User: A loop methionine, surrounded by aromatic binder side chains, marks this site on a sulfocyanin-like C-terminal domain-containing protein from Mesorhizobium.

The target is: MIWRKDGGWCHEQYDNWEVERFRCLPEENVMKTISRRAALGLAAAMLMAGSAGAVQAAAIVQISLWDKGASAEMPMGLAYAAPGIDFSKATMGIKASPGTVKAGEVTFNVKNDSKDTVHEMIVMYLADPGKPLPYVEAENRVDEDKAGDKGEVSELDPGKSGTLTVELKAGKYLLICNVPGHYGAGMWAEFTVDP

The starting nanobody is: QLQLVESGGGLVQAGGSLRLSCTASGSTNPMGWFRQGPGKEREFVAYISRSGGDTYYADSVKGRFTISRDNAKNTLYLQMNSLKSEDTAVYYCAAFVFESRRWVWVWGKGTRVTVSS

Predicted complex (target, then binder):
């Protein structure tokens, strides 16, 4: 279900950034990209944890952000919890390996496997699994402030990688790309954290 | 760069129909329609994929509005049937353009639709 309760309010709150002028989106993307790239770090110490040390080794999750190229169709209506989703239409997505880990420290190694398109990965806690995330139609993206953002690897240029280490409690999560249009095109994956 | 020119707006009685057109000056892109009513924020109306194979509508217009496109003419259409006073708005054509590895919306200047009771 789309933002029917906030239909008029969503549009009122975002009048001035209507993206109709390009100025809003391109500037935001540049700021995000620059800020996030500078924050890249390495978790090399986790690769050396072969024994049962005092720190239980962080779970390691490999993430592929993939697409079929910029010339492919871009469907809409493949958002999480949309009724009757036909994933055969998807031309971009997120693959997590593994898709389930234990609660505690989790490291996501994220690679943008696209040849031409910027992607990102945001970890969202699902307070209500099976319920749609709050969405801003005018921006064509999830409302990150309302959706329970738990961390992100900022927009990655094609072929680039980033790392995110976060503490996750047991629960259901959604991994999303929130570049405009991508979440509604099916660019998300369920992720489970066990007790 | 990309130019979008809407046409087909006008005055129509409630229950009537109008067809909006939008001519694009560029490559085939995913496209959509937005609208802004008096004293309201701009809101989503309809979306159509690059080829025309996928469409998506706001709940408020489902079953009454049909988006379509003719890629040979670089033209987007919105067929509006069973118009209501709530449909009174400036209607904006929009193209979802791939630039610098990103998708961004480009807007037309709009065409006014007035639905009289």
């Amino acid at each position: 279900m789309i933002w029917r309760k906030d239909g008029g309010w969503c549009h009122e709150q975002y009048d001035n950034w209507e993206v109709e002028r390009f100025r809003c989106l391109p500037e935001e993307n540049v700021m995000k990209t620059i800020s996030r790239r500078a924050a890249l770090g390495l978790a090399a110490a986790m690769l050396m944890a072969g024994s049962a040390g005092a720190v239980q080794a962080a779970a390691i999750v490999q993430i592929s952000l993939w697409d079929k190229g910029a010339s492919a169709e871009m469907p809409m209506g493949l958002a999480y919890a949309a009724p009757g989703i036909d994933f055969s239409k998807a031309t971009m997505g997120i693959k997590a390996s593994p898709g389930t880990v234990k609660a505690g420290e989790v490291t996501f190694n994220v690679k943008n496997d696209s040849k031409d398109t910027v992607h990102e990965m945001i970890v969202m806690y699902l307070a209500d699994p099976g319920k749609p995330l709050p969405y801003v139609e005018a921006e064509n993206r999830v409302d990150e402030d309302k959706a329970g953002d738990k961390g992100e690897v900022s927009e990655l240029d094609p072929g680039k990688s980033g790392t995110l280490t976060v503490e996750l409690k047991a629960g259901k999560y959604l991994l999303i790309c929130n570049v405009p249009g991508h979440y509604g095109a099916g660019m998300w994956a369920e992720f489970t954290v066990d007790p | 760069q990309l130019q979008l020119v809407e046409s087909g707006g006008g005055l129509v009685q409630a229950g009537g129909s109008l067809r909006l057109s939008c001519t694009a000056s560029g490559s085939t892109n995913p496209m959509g329609w937005f609208r802004q009513g008096p004293g309201k924020e701009r809101e989503f109306v309809a979306y159509i994929s690059r080829s025309g194979g996928d469409t998506y509508y706001a709940d408020s217009v489902k079953g009454r509005f049909t988006i379509s496109r003719d890629n040979a003419k670089n033209t987007l259409y919105l067929q509006m049937n069973s118009l209501k006073s709530e449909d009174t708005a400036v209607y904006y054509c929009a193209a979802f353009v791939f630039e610098s590895r990103r998708w961004v919306w480009v807007w037309g200047k709009g065409t006014r639709v007035t639905v009289s009771s």

How do they meet?

Model: All structures and binding outcomes here are computed predictions, not measurements. Numbering runs sequentially along each chain, without an antibody scheme.

That methionine is target Met74. Binder Phe96 and Trp103 rest against it, while Tyr47 hydrogen-bonds to its backbone. Nearby, binder Ser49, Arg50 and Ser51 hydrogen-bond to target Glu73. Salt bridges link binder Asp54 to target Lys89 and binder Arg102 to target Glu155.

User: Does the first trial, Y56M/W103M, push predicted affinity up or down?

Model: Down. Binder Tyr56 lies against target Met76 and Gly77, and Trp103 against target Ala70 and Met74. With two methionines, the binder cannot be placed reliably. Flexible chains may replace broad rings poorly, though neither swap can be blamed alone. The starting design remains the incumbent, the best so far.

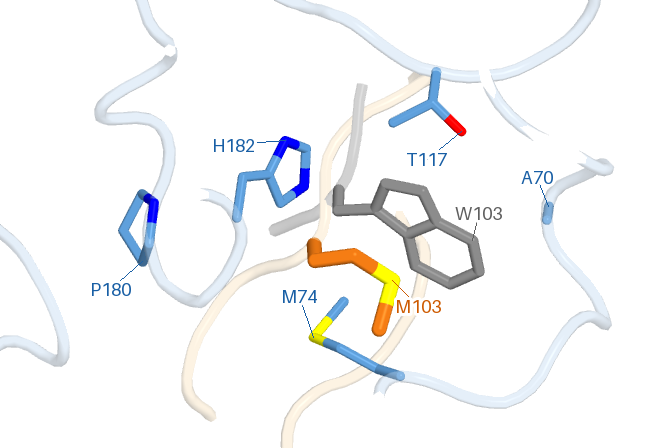
W103M near target Ala70, Met74 and His182, with the old side chain gray, the new one orange and target residues blue. In every panel, a dashed line is a polar contact in that particular model; some don't hold up in repeat predictions, and the text doesn't count them.

User: True or false: S51Y/F98N and the incumbent are predicted to bind about equally.

Model: False; the variant is predicted to bind far worse. Binder Ser51 holds target Glu73 through both backbone and side chain, while Phe98 covers target Ala70, Asp116 and Thr117. The variant's pose is uncertain, so crowding by tyrosine and lost coverage with asparagine are only possibilities.

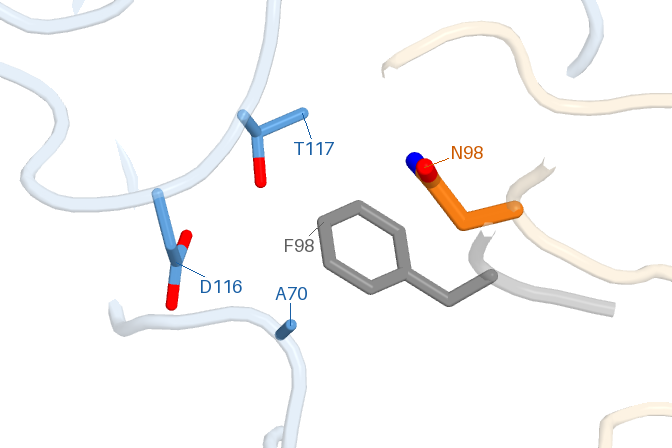
F98N laid onto the earlier pose, beside target Ala70, Asp116 and Thr117.

User: I need a binder at least as good as the incumbent. Does Y56I clear that bar?

Model: Yes, it roughly matches it in prediction, without displacing it. Isoleucine keeps the contact with target Met76 but loses Gly77. The pose shifts: binder Asn29 gains hydrogen bonds to the backbone of target Ala72 and Met74, while binder Tyr47 and Arg50 lose theirs to target Met74 and Ala70. The gains may offset the losses.

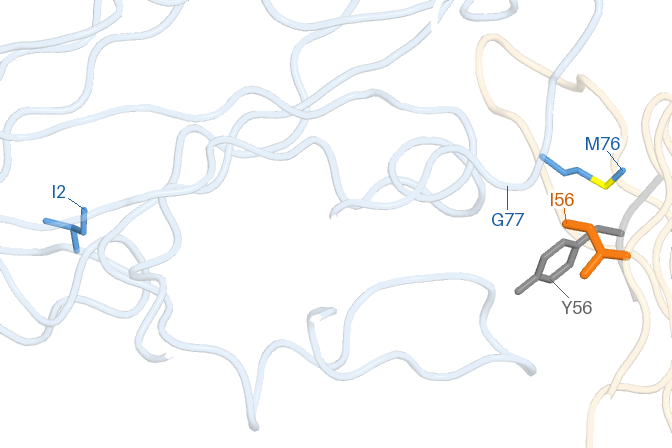
Y56I with target Met76 and Gly77.

User: Would P30V bind any differently from the incumbent?

Model: Yes, more weakly, by prediction. Binder Pro30 only grazes target Met74, and the valine variant has no dependable pose, so contacts explain little. Proline's rigidity may help shape its loop.

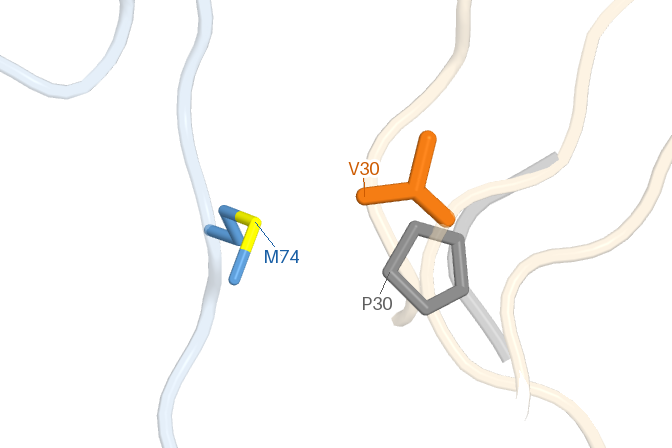
P30V laid onto the earlier pose, next to target Met74.

User: Tell me plainly whether S49D/S51G helps or harms.

Model: It harms predicted binding badly. Both binder serines hydrogen-bond to target Glu73, and no clear placement emerges without them. Aspartate could repel that glutamate, while glycine removes a hydroxyl and may loosen the loop. Their effects cannot be separated here.

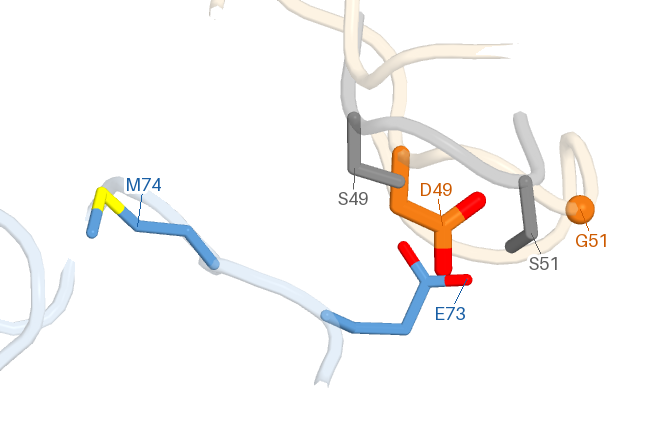
S49D/S51G beside target Glu73 and Met74.

User: Which way does F98P move affinity, in your opinion?

Model: Sharply down in the prediction. The binder gives up the ring covering target Ala70, Asp116 and Thr117, and its position becomes uncertain. Proline offers much less surface and restricts the backbone, either of which could matter.

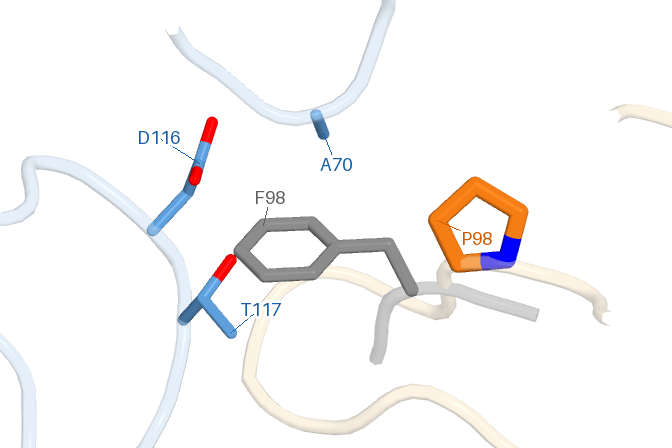
F98P with target Ala70, Asp116 and Thr117.

User: My claim is that R50H leaves computed binding about the same. True or false?

Model: False; computed binding is far worse. Binder Arg50 hydrogen-bonds to the backbone of target Ala70, leans on Ser71 and uses its own backbone to hold Glu73. Histidine yields no trustworthy pose, and may lack the reach and flexibility this target loop calls for.

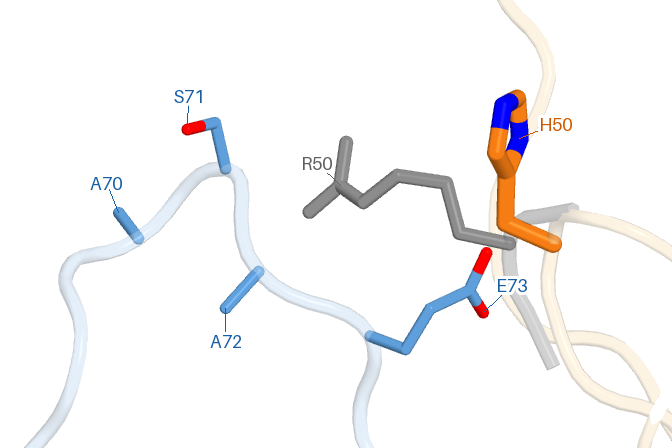
R50H along the target stretch from Ala70 to Glu73.

User: Is Y56D at least as good as the incumbent?

Model: No, it is predicted to fall far short. Binder Tyr56 sits against target Met76 and Gly77, whereas the aspartate variant cannot be positioned with confidence. Since isoleucine is tolerated, a short, charged side chain probably suits this nonpolar patch poorly.

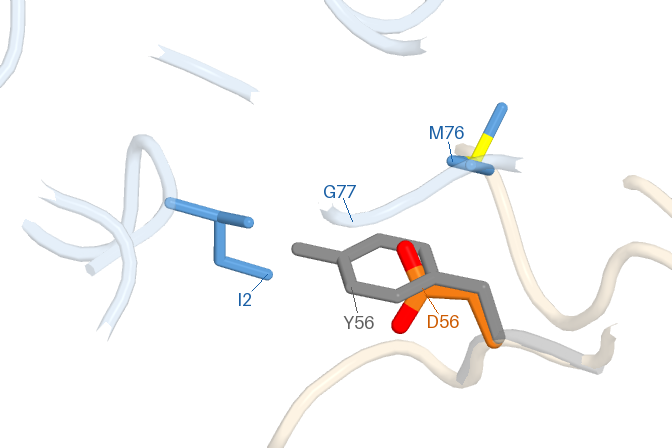
Y56D laid onto the earlier pose, near target Met76 and Gly77.

User: Would P30W/Y56H change how the binder holds the target?

Model: Yes, the modelled hold weakens. Bulky tryptophan replaces a proline that just brushes target Met74, and a smaller, more polar ring replaces the tyrosine on target Met76. The new contacts are unresolved, and either swap could be responsible.

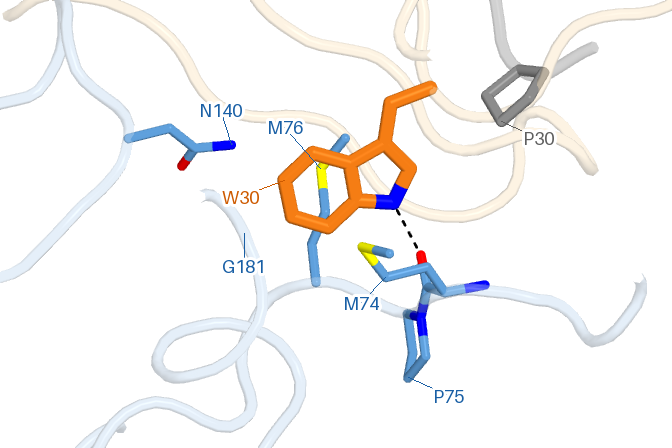
P30W among target Met74, Pro75, Met76 and Asn140.

User: Plainly, does W105Q help or harm?

Model: It helps predicted binding, and this variant becomes the incumbent. Binder Trp105 hardly reaches target Ala138 and Asn140, whereas glutamine hydrogen-bonds to Asn140, pairing amide with amide.

The pose also shifts. Binder Asn29 gains hydrogen bonds to the backbone of target Ala72 and Met74, and binder Pro30 settles against Met74. Binder Ser49 releases target Glu73, and binder Arg50 loses its earlier contacts with target Ala70 and Ser71. The benefit may therefore extend beyond the glutamine's own bond.

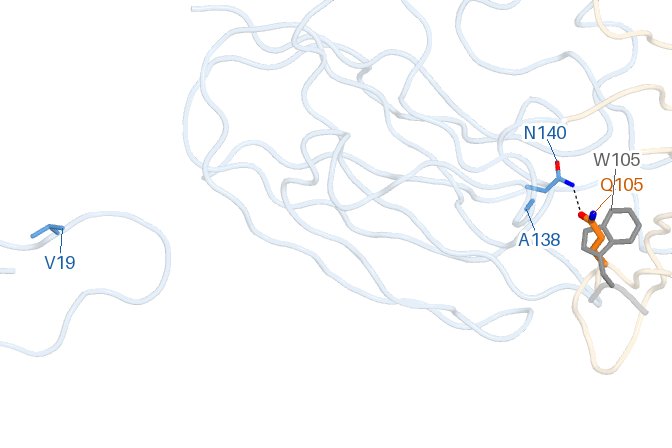
W105Q beside target Ala138 and Asn140.

User: Does adding Y47G/R101K send affinity up or down?

Model: Up, as modelled, so both swaps join W105Q in the incumbent. Binder Lys101 keeps the backbone-to-backbone hydrogen bond with target Val118 and adds a salt bridge to Asp157. Binder Gly47 gives up tyrosine's bond to the target Met74 backbone and scarcely meets Met76, which binder Pro30 now contacts. The charge pair, the rearranged packing or both could explain the gain.

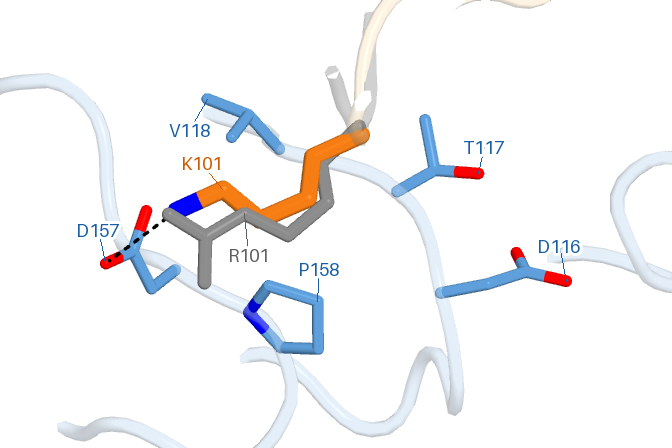
R101K with target Val118, Asp157 and Pro158.

User: R50Y and this incumbent are expected to bind about equally: true or false?

Model: False; the variant is expected to bind far worse. Binder Arg50 now hydrogen-bonds to the backbone of target Ser71 and, through its own backbone, to Glu73. Tyrosine still touches Glu73 but makes neither bond. As with histidine, a ring seems a poor substitute for a long, flexible hydrogen-bond donor.

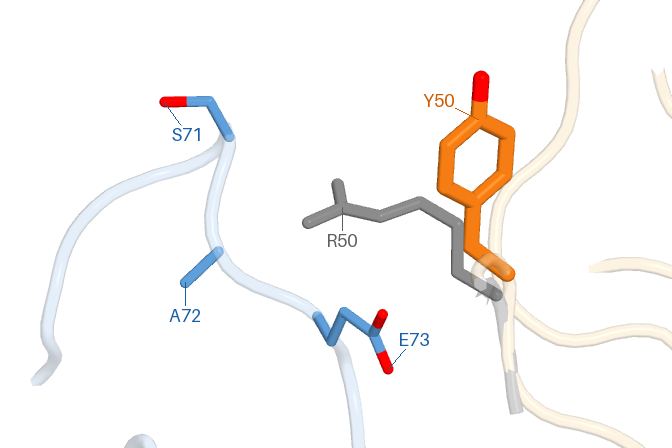
R50Y next to target Ser71, Ala72 and Glu73.

User: Does K101R/R102Y meet the incumbent's standard?

Model: Yes, it surpasses it in prediction and takes its place. Restored binder Arg101 keeps the backbone bond to target Val118 and the bridge to Asp157, so either positive residue can make them. Binder Tyr102 trades arginine's salt bridge with target Glu155 for a hydrogen bond, and lies against both Glu155 and Val118. That blend of packing and polarity plausibly helps, though the swaps are not tested apart.

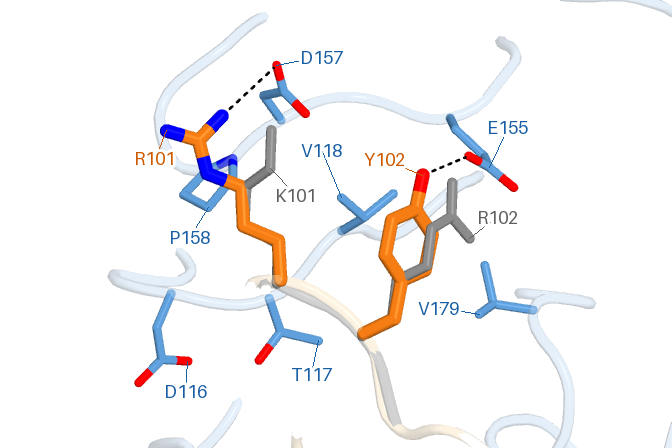
K101R/R102Y with target Val118, Glu155 and Asp157.

User: Would Y56S make any difference to binding?

Model: Yes, it is predicted to weaken it. In the incumbent, binder Tyr56 covers target Met76 and Gly77 and also hydrogen-bonds to the Met76 backbone. Serine keeps a hydroxyl but makes no lasting contact, probably because it is too short. Gains elsewhere, including binder Ser49 bonding to target Glu73 again, do not compensate.

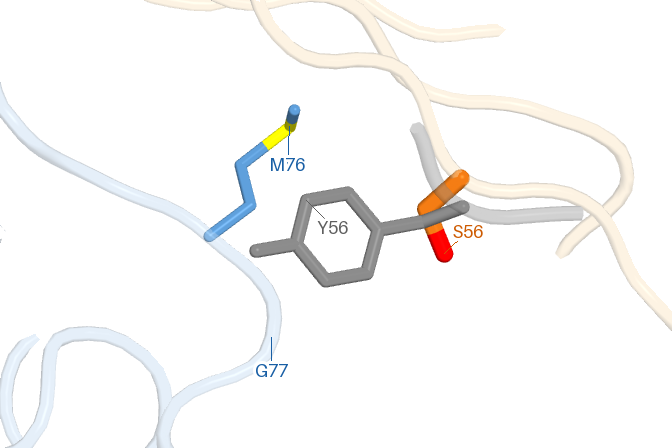
Y56S near target Met76 and Gly77.

User: Give me a plain verdict on Y102N: help or harm?

Model: Harm, with a large predicted loss. Binder Asn102 still meets target Val118 but loses both the packing and the hydrogen bond with Glu155. A new contact between binder Phe34 and target Glu137 does not rescue it. Tyrosine's length and ring apparently let it span both of its partners.

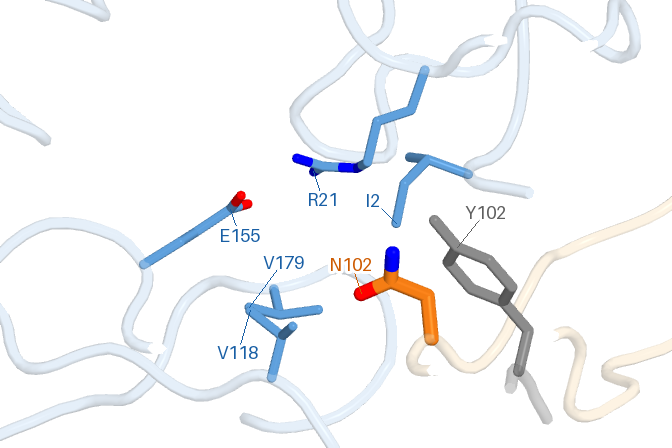
Y102N beside target Val118, Glu155 and Val179.

User: What is your view of Y56V/F96T: affinity up or down?

Model: Down, by prediction. Binder Val56 only skims target Met76. Binder Phe96 nestles among target Met74, Asn140, Pro180 and Gly181, whereas threonine finds no steady partner. The pose shifts, and binder Arg42 and Phe44 lose target Ala138 and Glu137, although binder Tyr102 picks up target Val179. Losing either ring could account for the decline.

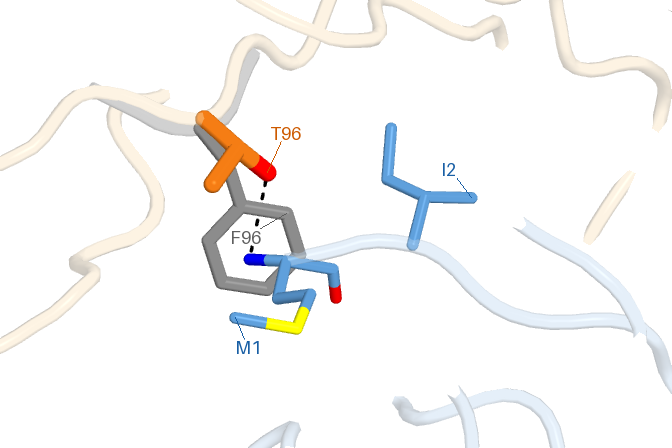
F96T with the old binder laid onto the new pose, showing target Met1 and Ile2.

User: Which design is best overall?

Model: The one carrying Y47G/R102Y/W105Q, with binder Arg101 restored. It is predicted to bind far better than the start, with a confidently modelled interface.

Its sequence is: QLQLVESGGGLVQAGGSLRLSCTASGSTNPMGWFRQGPGKEREFVAGISRSGGDTYYADSVKGRFTISRDNAKNTLYLQMNSLKSEDTAVYYCAAFVFESRYWVQVWGKGTRVTVSS

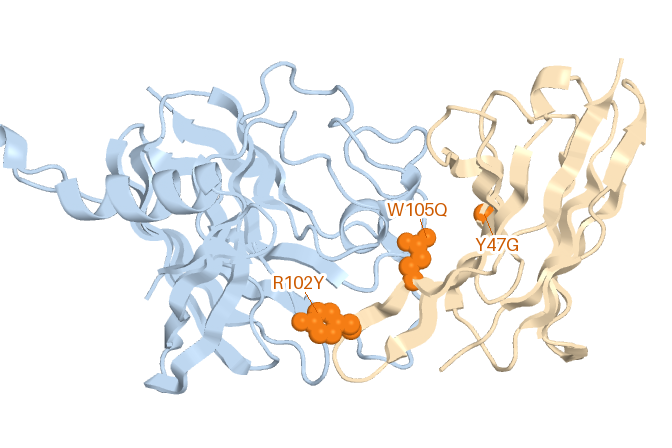
The final complex, with the target pale blue, the binder pale orange and side chains that differ from the start as orange spheres.

User: What does this target want from a binder?

Model: The predictions favor broad rings against its loops: binder Phe96 and Trp103 around target Met74, and binder Phe98 over target Ala70, Asp116 and Thr117. Of these, only Phe98 is tested alone. Binder position 56 needs nonpolar bulk against target Met76, with tyrosine retained and isoleucine comparable in the starting design.

They also favor polar groups that reach their partners. On the binder, that means arginine at 50 for target Ser71 and Glu73, a positive residue at 101 for target Asp157, tyrosine at 102 for target Val118 and Glu155, and glutamine at 105 for target Asn140. Binder Pro30 is worth keeping, while Gly47 has support only as part of a paired swap.

They disfavor histidine or tyrosine at binder position 50, small polar residues at 56 or 102, proline at 98, and exchanging the serines beside target Glu73 for aspartate and glycine together.